Engineer: The target is an HTH luxR-type domain-containing protein from Actinomycetes, possibly just one domain of it.

Target sequence: MLSGEAGLSPKIQSRLLERFTEPVRPVPQPSEEAPDGLTARELEVLRRVAEGQSNPEIAGMLHVSTATVKTHINNLFAKAGLRDRAQAIHYAYRHGLAQPPGRPIT

Starting nanobody, numbered sequentially along the chain: QVQLQESGGGLVQAGGSLRLSCVASGRISSDDNMVWFRQAPGKERKFVAAITSGGTNYAESVKGRFTISRDNAKNTVHLQMNSLKPEDTAVYYCHSQNWDYGYDYWGKGTQVTVSS

Modelled complex:
Amino acid sequence: MLSGEAGLSPKIQSRLLERFTEPVRPVPQPSEEAPDGLTARELEVLRRVAEGQSNPEIAGMLHVSTATVKTHINNLFAKAGLRDRAQAIHYAYRHGLAQPPGRPIT
Amino acid sequence: QVQLQESGGGLVQAGGSLRLSCVASGRISSDDNMVWFRQAPGKERKFVAAITSGGTNYAESVKGRFTISRDNAKNTVHLQMNSLKPEDTAVYYCHSQNWDYGYDYWGKGTQVTVSS
């Protein structure tokens, strides 16, 4: 049954398929391709921070404590030289880790 | 208002050691992240080492050779640099930040030059 997804526009479905059909991102190499040595977990937290998720939301999504999320944010912001979330968004764009706010859905 | 001042840079031969210091002129919270960055000529600034509430972190290229330490009583952060290589040549910047309150401070930098 195709229920649940029948309400998505073709553009939304196309963007979702693009995300699903892109290569599975490898565990981030802490070496030359990860900027500033960010780990896979730190990259995931950075993306969620850049999307505006709160620490409790990130903790729930990653099945960790809020203290653990705060530790990841402290470390990644220190490594990347970020003082706030606005800088985190700019950092993510500069390094190709996120796209600028794109087309709205529809 | 906080100002950061780096010192301890200079010219050293490959294999040598230097100890950088960063002294804050104002109060720094013990919760602030303290970070060293470096910038080689014509390159972007790159992370070197950090002390955060999560512990210490090092760029892969300096792991095992550099040690960051913090003396909160003296408002000072140190970077002990051992086994220096020519590719460590850069201006080293001290950075203090607290993302919860949305502030940061940068030092003016100190030159480290490692000759072959």

Analyst: All the structures and changes in binding here are computational predictions, and no measurement has confirmed them.

Engineer: In the binder, T52 in CDR2 rests on target N74 and hydrogen-bonds to N75. W99 in CDR3 lies against target I73, N74 and F77, hydrogen-bonding to N74. What happens with T52I and W99Y?

Analyst: The variant ranks worse than the starting design, our reference, and has no reliable pose. Isoleucine lacks threonine's hydroxyl and tyrosine offers a smaller ring, so either could weaken the hold on this target helix.

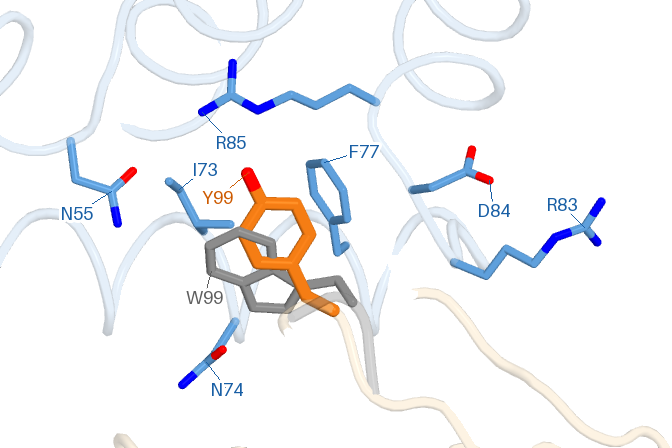
Binder mutation W99Y near target I73, N74 and F77, with the old side chain gray, the new one orange and target residues blue. Only one of the repeated predictions is pictured each time, with dashes for its possible hydrogen bonds; the text follows the consensus of the predictions, so the two can differ.

Engineer: What about T52S, N57S and N98D? Like T52, binder N57 hydrogen-bonds to target N75, and it also leans on K79. Binder N98 only grazes target R83.

Analyst: Predicted affinity is much lower, and the placement is uncertain. Trimming both partners of target N75 may loosen CDR2, though the added charge could also matter.

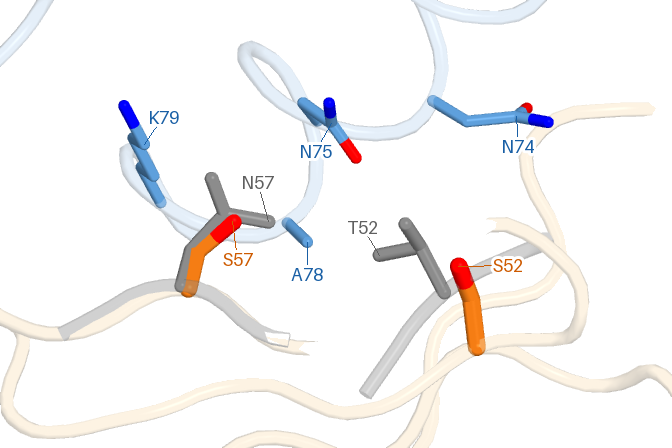
Binder mutations T52S and N57S near target N74, N75 and K79.

Engineer: In CDR3, Q97 hydrogen-bonds to the backbone of target F77 and L82, and D100 forms a salt bridge with target K70. How do Q97R, W99Y and D100Y fare together?

Analyst: They are expected to reduce affinity sharply, with no dependable pose. Arginine may be too long for the backbone site and unwelcome near target R83, but the mutations can't be separated.

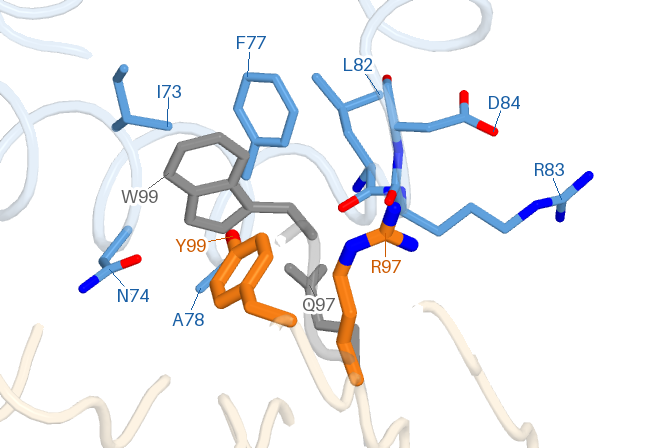
Binder mutations W99Y and Q97R near target I73, N74, F77, L82 and R83.

Engineer: Further along that loop, G102 brushes target R83 and D84, while D104 lies against R83 in a salt bridge. And with G102L and D104N?

Analyst: That ranks far worse, and no clear binding mode emerges. Asparagine keeps aspartate's shape without its charge, so it cannot make the salt bridge. Leucine might also crowd the loop.

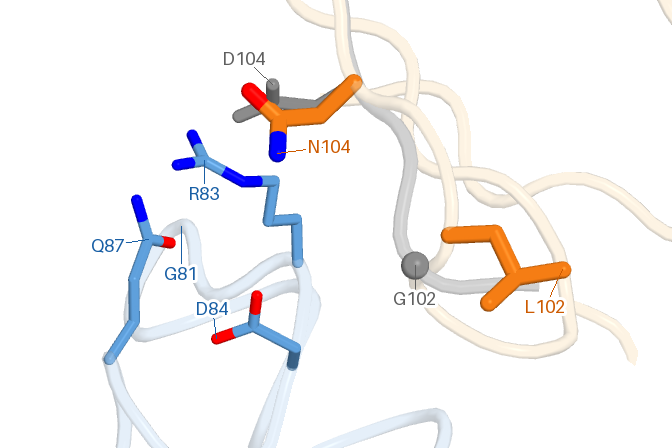
Binder mutations D104N and G102L near target R83 and D84.

Engineer: Binder V35 in CDR1 sits against target A78. Suppose V35T is combined with D100G, at the residue paired with target K70?

Analyst: Predicted affinity is higher, and this becomes the reference. Binder T35 hydrogen-bonds to the backbone of target A78, G100 has no lasting contact, and Q97 gains packing against target L82 and R83. Threonine adds a hydroxyl within valine's shape, which plausibly helps. The salt bridge to target K70 appears dispensable.

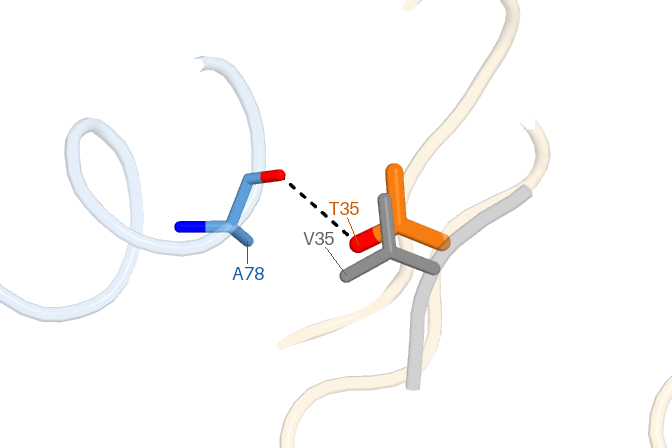
Binder mutation V35T beside target A78.

Engineer: Binder S53 in CDR2 hydrogen-bonds to target N74, and G102 still skims R83 and D84. What do S53F and G102S do?

Analyst: They are expected to reduce affinity. The new ring covers target K70, T71 and N74, while binder S102 hardly reaches R83. Elsewhere, binder T35 loses its bond to target A78, F47 leaves target D36, and Q97 stops packing on target L82. Those losses may outweigh the new surface.

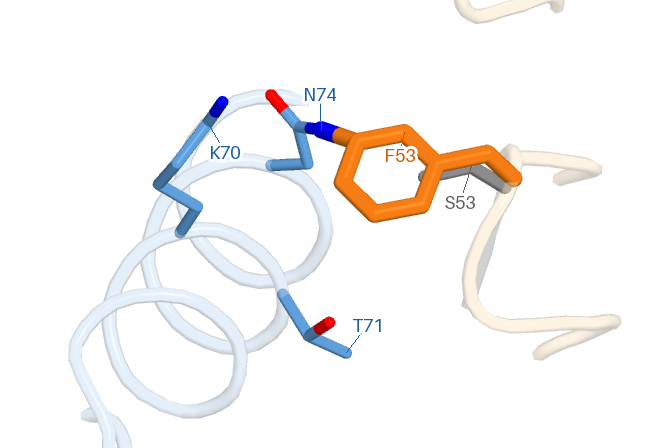
Binder mutation S53F near target K70, T71 and N74.

Engineer: Take S53F with G54D and Q97N. Binder G54 is at the fringe of target T71 and N75. Q97 now bonds to the backbone of target L82 and nestles against L82 and R83.

Analyst: The combination ranks far worse and cannot be placed with confidence. A shorter amide at binder position 97 might fall short of the target backbone while CDR2 is also being reshaped.

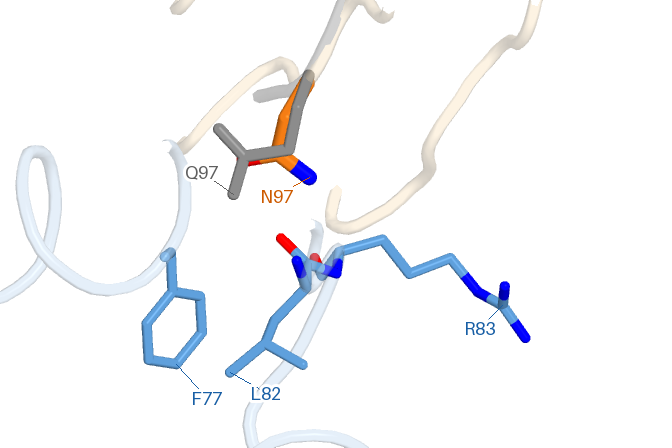
Binder mutation Q97N near target F77, L82 and R83.

Engineer: And just S53F and Q97N, replacing those same partners of target N74 and L82?

Analyst: Predicted affinity is again far below the reference, with no settled pose. The aspartate therefore isn't needed for the drop. The remaining pair seems poorly tolerated in this background.

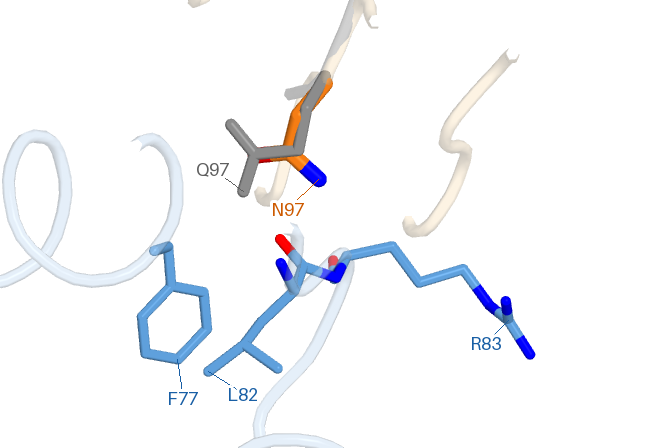
Binder mutation Q97N, with target F77, L82 and R83 around it.

Engineer: What about G54D with N57H? In the reference, binder G54 is marginal near target T71 and N75, and N57 rests on target K79.

Analyst: This is expected to reduce affinity greatly. Binder D54 meets target T71 and hydrogen-bonds to N75, and H57 lies on N75 and K79. However, binder S53 loses its bond to target N74, and Q97 its packing on L82 and R83. Local gains may come at the expense of the wider fit.

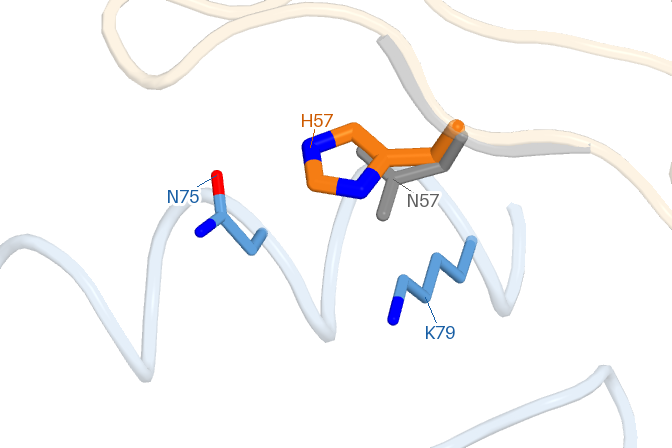
Binder mutation N57H beside target N75 and K79.

Engineer: How about G102Y and D104W, replacing the glycine near target R83 and D84 and the aspartate paired with R83?

Analyst: The variant ranks far worse and lacks a trustworthy pose. Aromatic rings can stack against arginine, but here they probably add too much bulk while removing the charge partner.

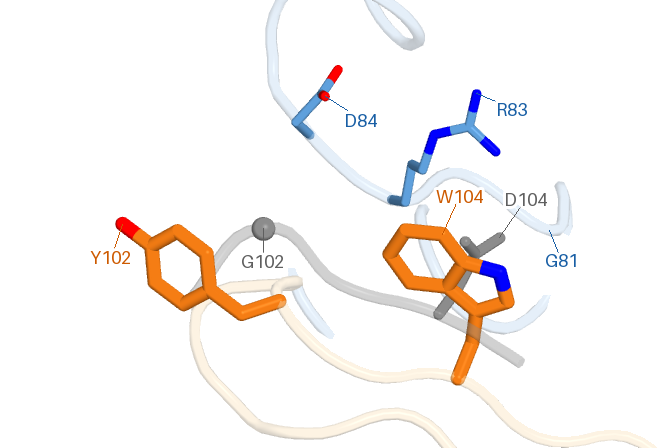
Binder mutations D104W and G102Y near target G81, R83 and D84.

Engineer: Binder A50 in CDR2 just reaches target A78, and H95 in CDR3 sits on target G81. What of A50V and H95K?

Analyst: Predicted affinity falls steeply, and the pose is unresolved. Target alanine and glycine allow a close approach, which may leave little room for a branched valine or a buried lysine charge.

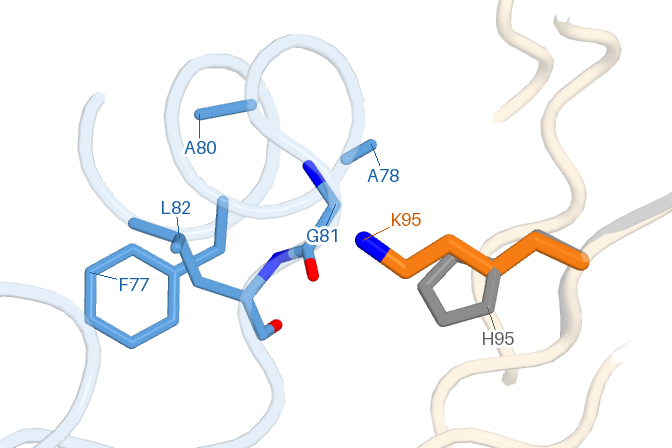
Binder mutation H95K near target A78, G81 and L82.

Engineer: Consider N57H, Q97N and G100Q. Binder N57 touches target K79, Q97 engages target L82 and R83, and G100 has no stable partner.

Analyst: This ranks far better and becomes the reference. Binder H57 lies against target N75 and K79 and hydrogen-bonds to N75. Binder N97 bonds to the backbone of target F77 and L82, and framework E44 regains its salt bridge with target R94.

Both N57H and Q97N appeared in poorer variants, so their value seems to depend on context. Binder Q100 makes no lasting contact, though replacing glycine could steady CDR3. No single mutation can take the credit.

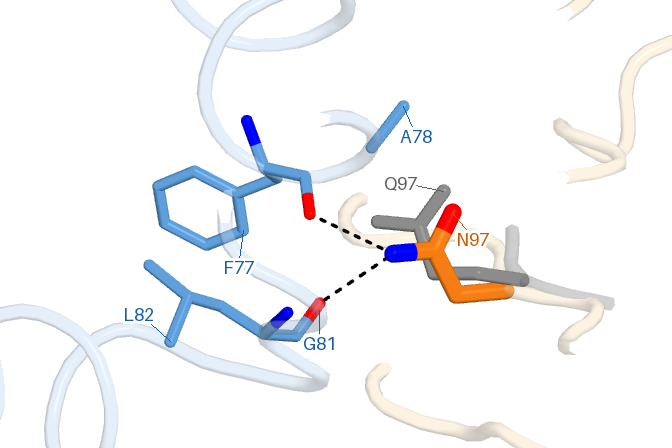
Binder mutation Q97N near target F77, G81 and L82.

Engineer: Binder Y103 is only lightly in touch with target R83, whereas D104 keeps its salt bridge there. What follows from Y103N and D104P?

Analyst: Predicted affinity is much lower, and the binder sits differently. Its N103 has no steady partner, and P104 rests on target D84. Proline removes the charge and restricts the backbone, either of which could displace the loop.

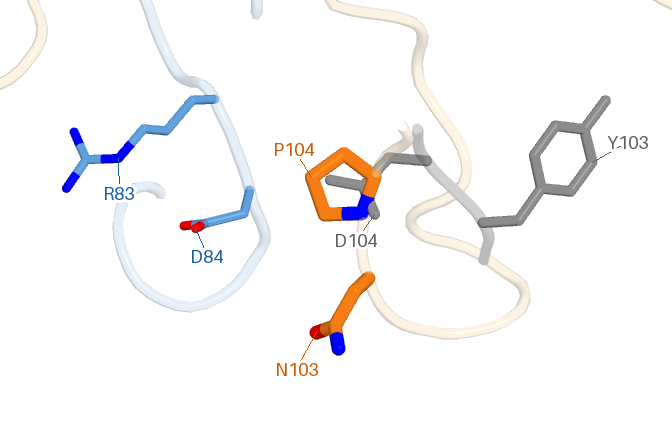
Binder mutations D104P and Y103N near target R83 and D84.

Engineer: Binder T52 bonds to target N75, and N97 to the backbone of target F77 and L82. How do T52I and N97R compare?

Analyst: They rank far worse, without a credible pose. Isoleucine can't supply the side-chain hydrogen bond, and arginine probably fits badly where a compact amide meets the backbone.

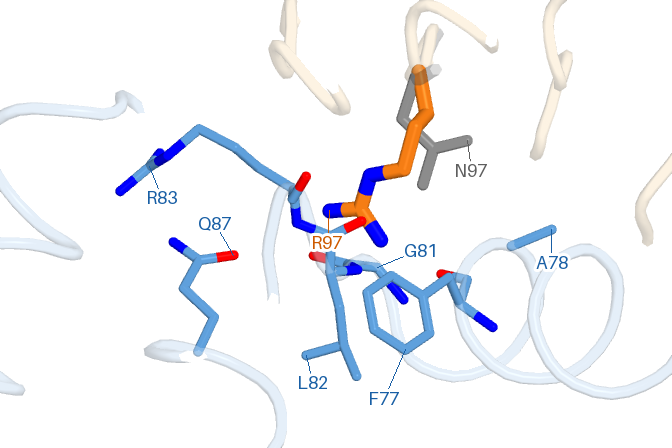
Binder mutation N97R near target F77, L82 and R83.

Engineer: And T52S with N97Y, at those same contacts?

Analyst: A large reduction in affinity is expected, again with uncertain placement. Serine keeps a hydroxyl, but tyrosine replaces the amide with a bulky ring. The ring is a plausible cause, although threonine's methyl group may matter too.

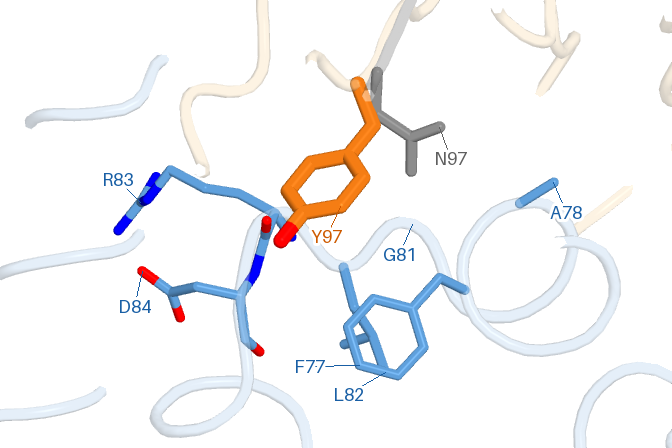
Binder mutation N97Y near target F77, G81 and L82.

Engineer: What about T35S, H57N and Y103E? Binder T35 bonds to the backbone of target A78, H57 spans target N75 and K79, and Y103 grazes target R83.

Analyst: The variant ranks far worse and has no convincing pose. Reverting histidine may remove support that this background needs, but the smaller serine or the lost aromatic ring could equally contribute.

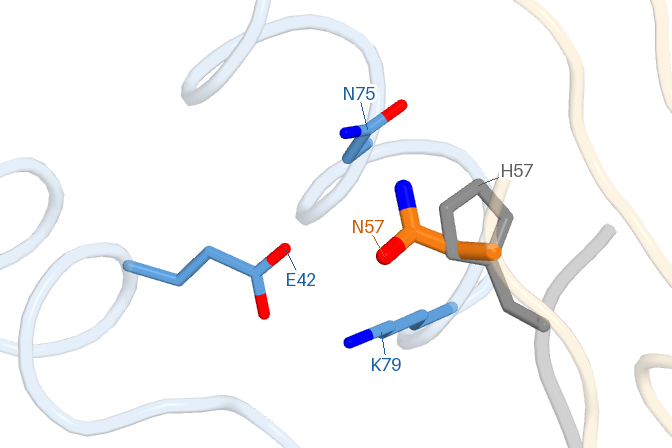
Binder mutation H57N near target N75 and K79.

Engineer: In CDR1, N33 hydrogen-bonds to both the backbone and side chain of target N74 and touches A78. Binder H95 rests on target G81. What happens with N33L and H95S?

Analyst: Predicted affinity drops a long way, and the pose changes. Binder L33 contacts target N74, F77 and A78 without hydrogen bonds, while S95 loses steady contact. Nonpolar packing seems a poor substitute for the amide's directional bonds, though the missing histidine ring may share the blame.

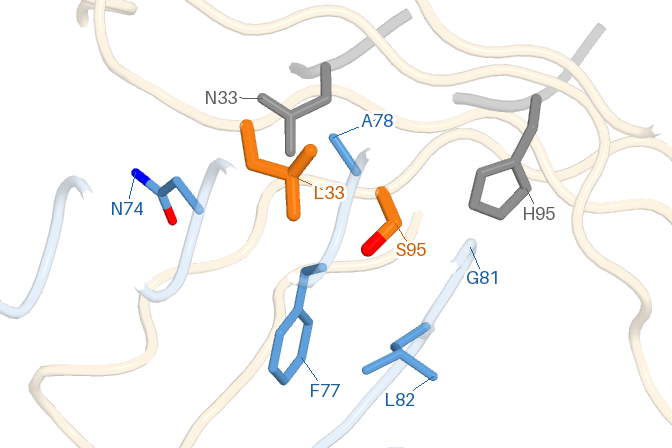
Binder mutations N33L and H95S near target N74, F77, A78 and G81.

Engineer: How do S53F and G54D fare on this reference? Binder S53 bonds to target N74, and G54 scarcely reaches N75.

Analyst: They are expected to enhance affinity, making this the new reference. Binder F53 lies across target T71 and N74, and D54 hydrogen-bonds to N75, although binder W99 loses its bond to N74. The ring and carboxylate probably extend coverage of the helix.

With Q97N, this pair ranked far worse earlier. The present design differs from that variant only by N57H and G100Q, so one or both apparently make the combination workable.

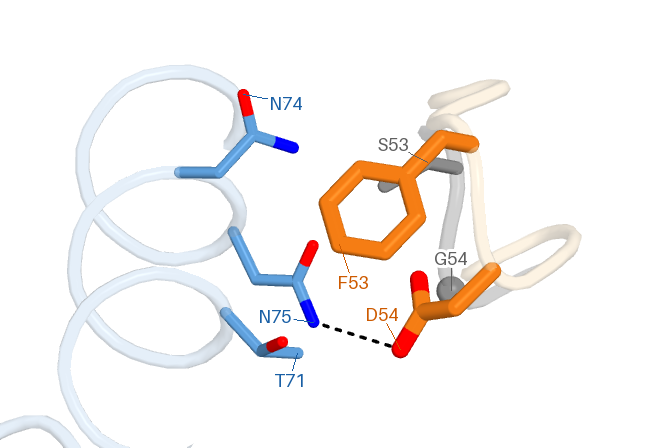
Binder mutations S53F and G54D near target T71, N74 and N75.

Engineer: What about D54G, G102D and D104E? Binder D54 bonds to target N75, G102 brushes target R83 and D84, and D104 pairs with R83.

Analyst: Predicted affinity is lower. Binder G54 hardly touches target N75, D102 sits against target D84, and E104 preserves the packing and salt bridge with R83. The lost hydrogen bond or the neighbouring negative charges could explain the decline.

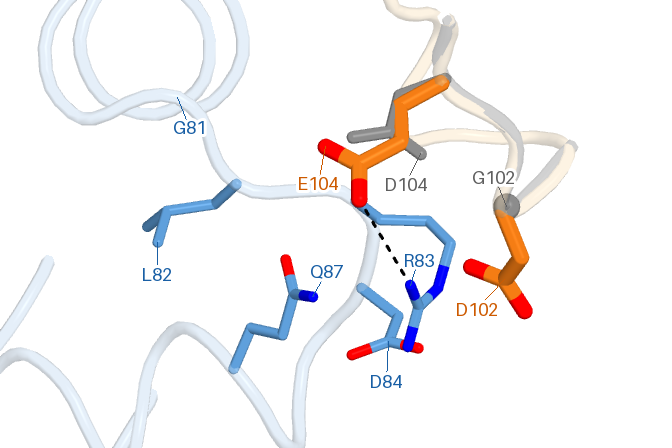
Binder mutations D104E and G102D near target R83 and D84.

Engineer: Which design comes out best overall?

Analyst: The one carrying V35T, S53F, G54D, N57H, Q97N and D100Q relative to the start. It ranks far better than the starting nanobody, and its predicted interface is confident.

Final sequence: QVQLQESGGGLVQAGGSLRLSCVASGRISSDDNMTWFRQAPGKERKFVAAITFDGTHYAESVKGRFTISRDNAKNTVHLQMNSLKPEDTAVYYCHSNNWQYGYDYWGKGTQVTVSS

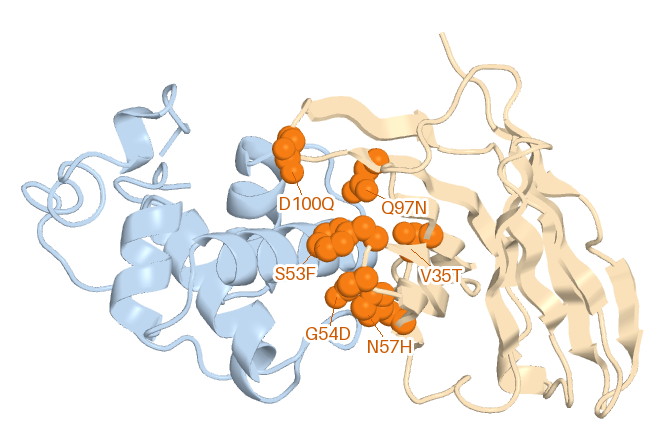
The whole final complex, with the target pale blue, the binder pale orange and side chains that differ from the start as orange spheres.

Engineer: So what does this target want from a binder?

Analyst: The predictions favor polar partners for target N74 and N75, supplied by the binder's N33 amide, T52 hydroxyl and D54 carboxylate. Rings cover the surrounding surface: binder F53 on target T71 and N74, W99 on K70, I73, N74 and F77, and H57 on K79.

Where that helix runs into a loop, they favor a compact amide at binder position 97 for the backbone of target F77 and L82, histidine at 95 against target G81, and an acid at 104 for target R83. The framework contributes too, with F37 against target K79 to G81, F47 against target D36 and K79, and E44 paired with target R94. Binder T35 and Q100 are retained without being among the main final contacts.

The predictions disfavor variants with long or bulky residues at binder position 97, no acid at 104, or replacements for N33, T52, H95, W99 or G102. Those changes always came with others, so the individual lessons are inferences. Several retained mutations also appeared in worse variants, so the predictions favor choosing CDR2 and CDR3 residues together.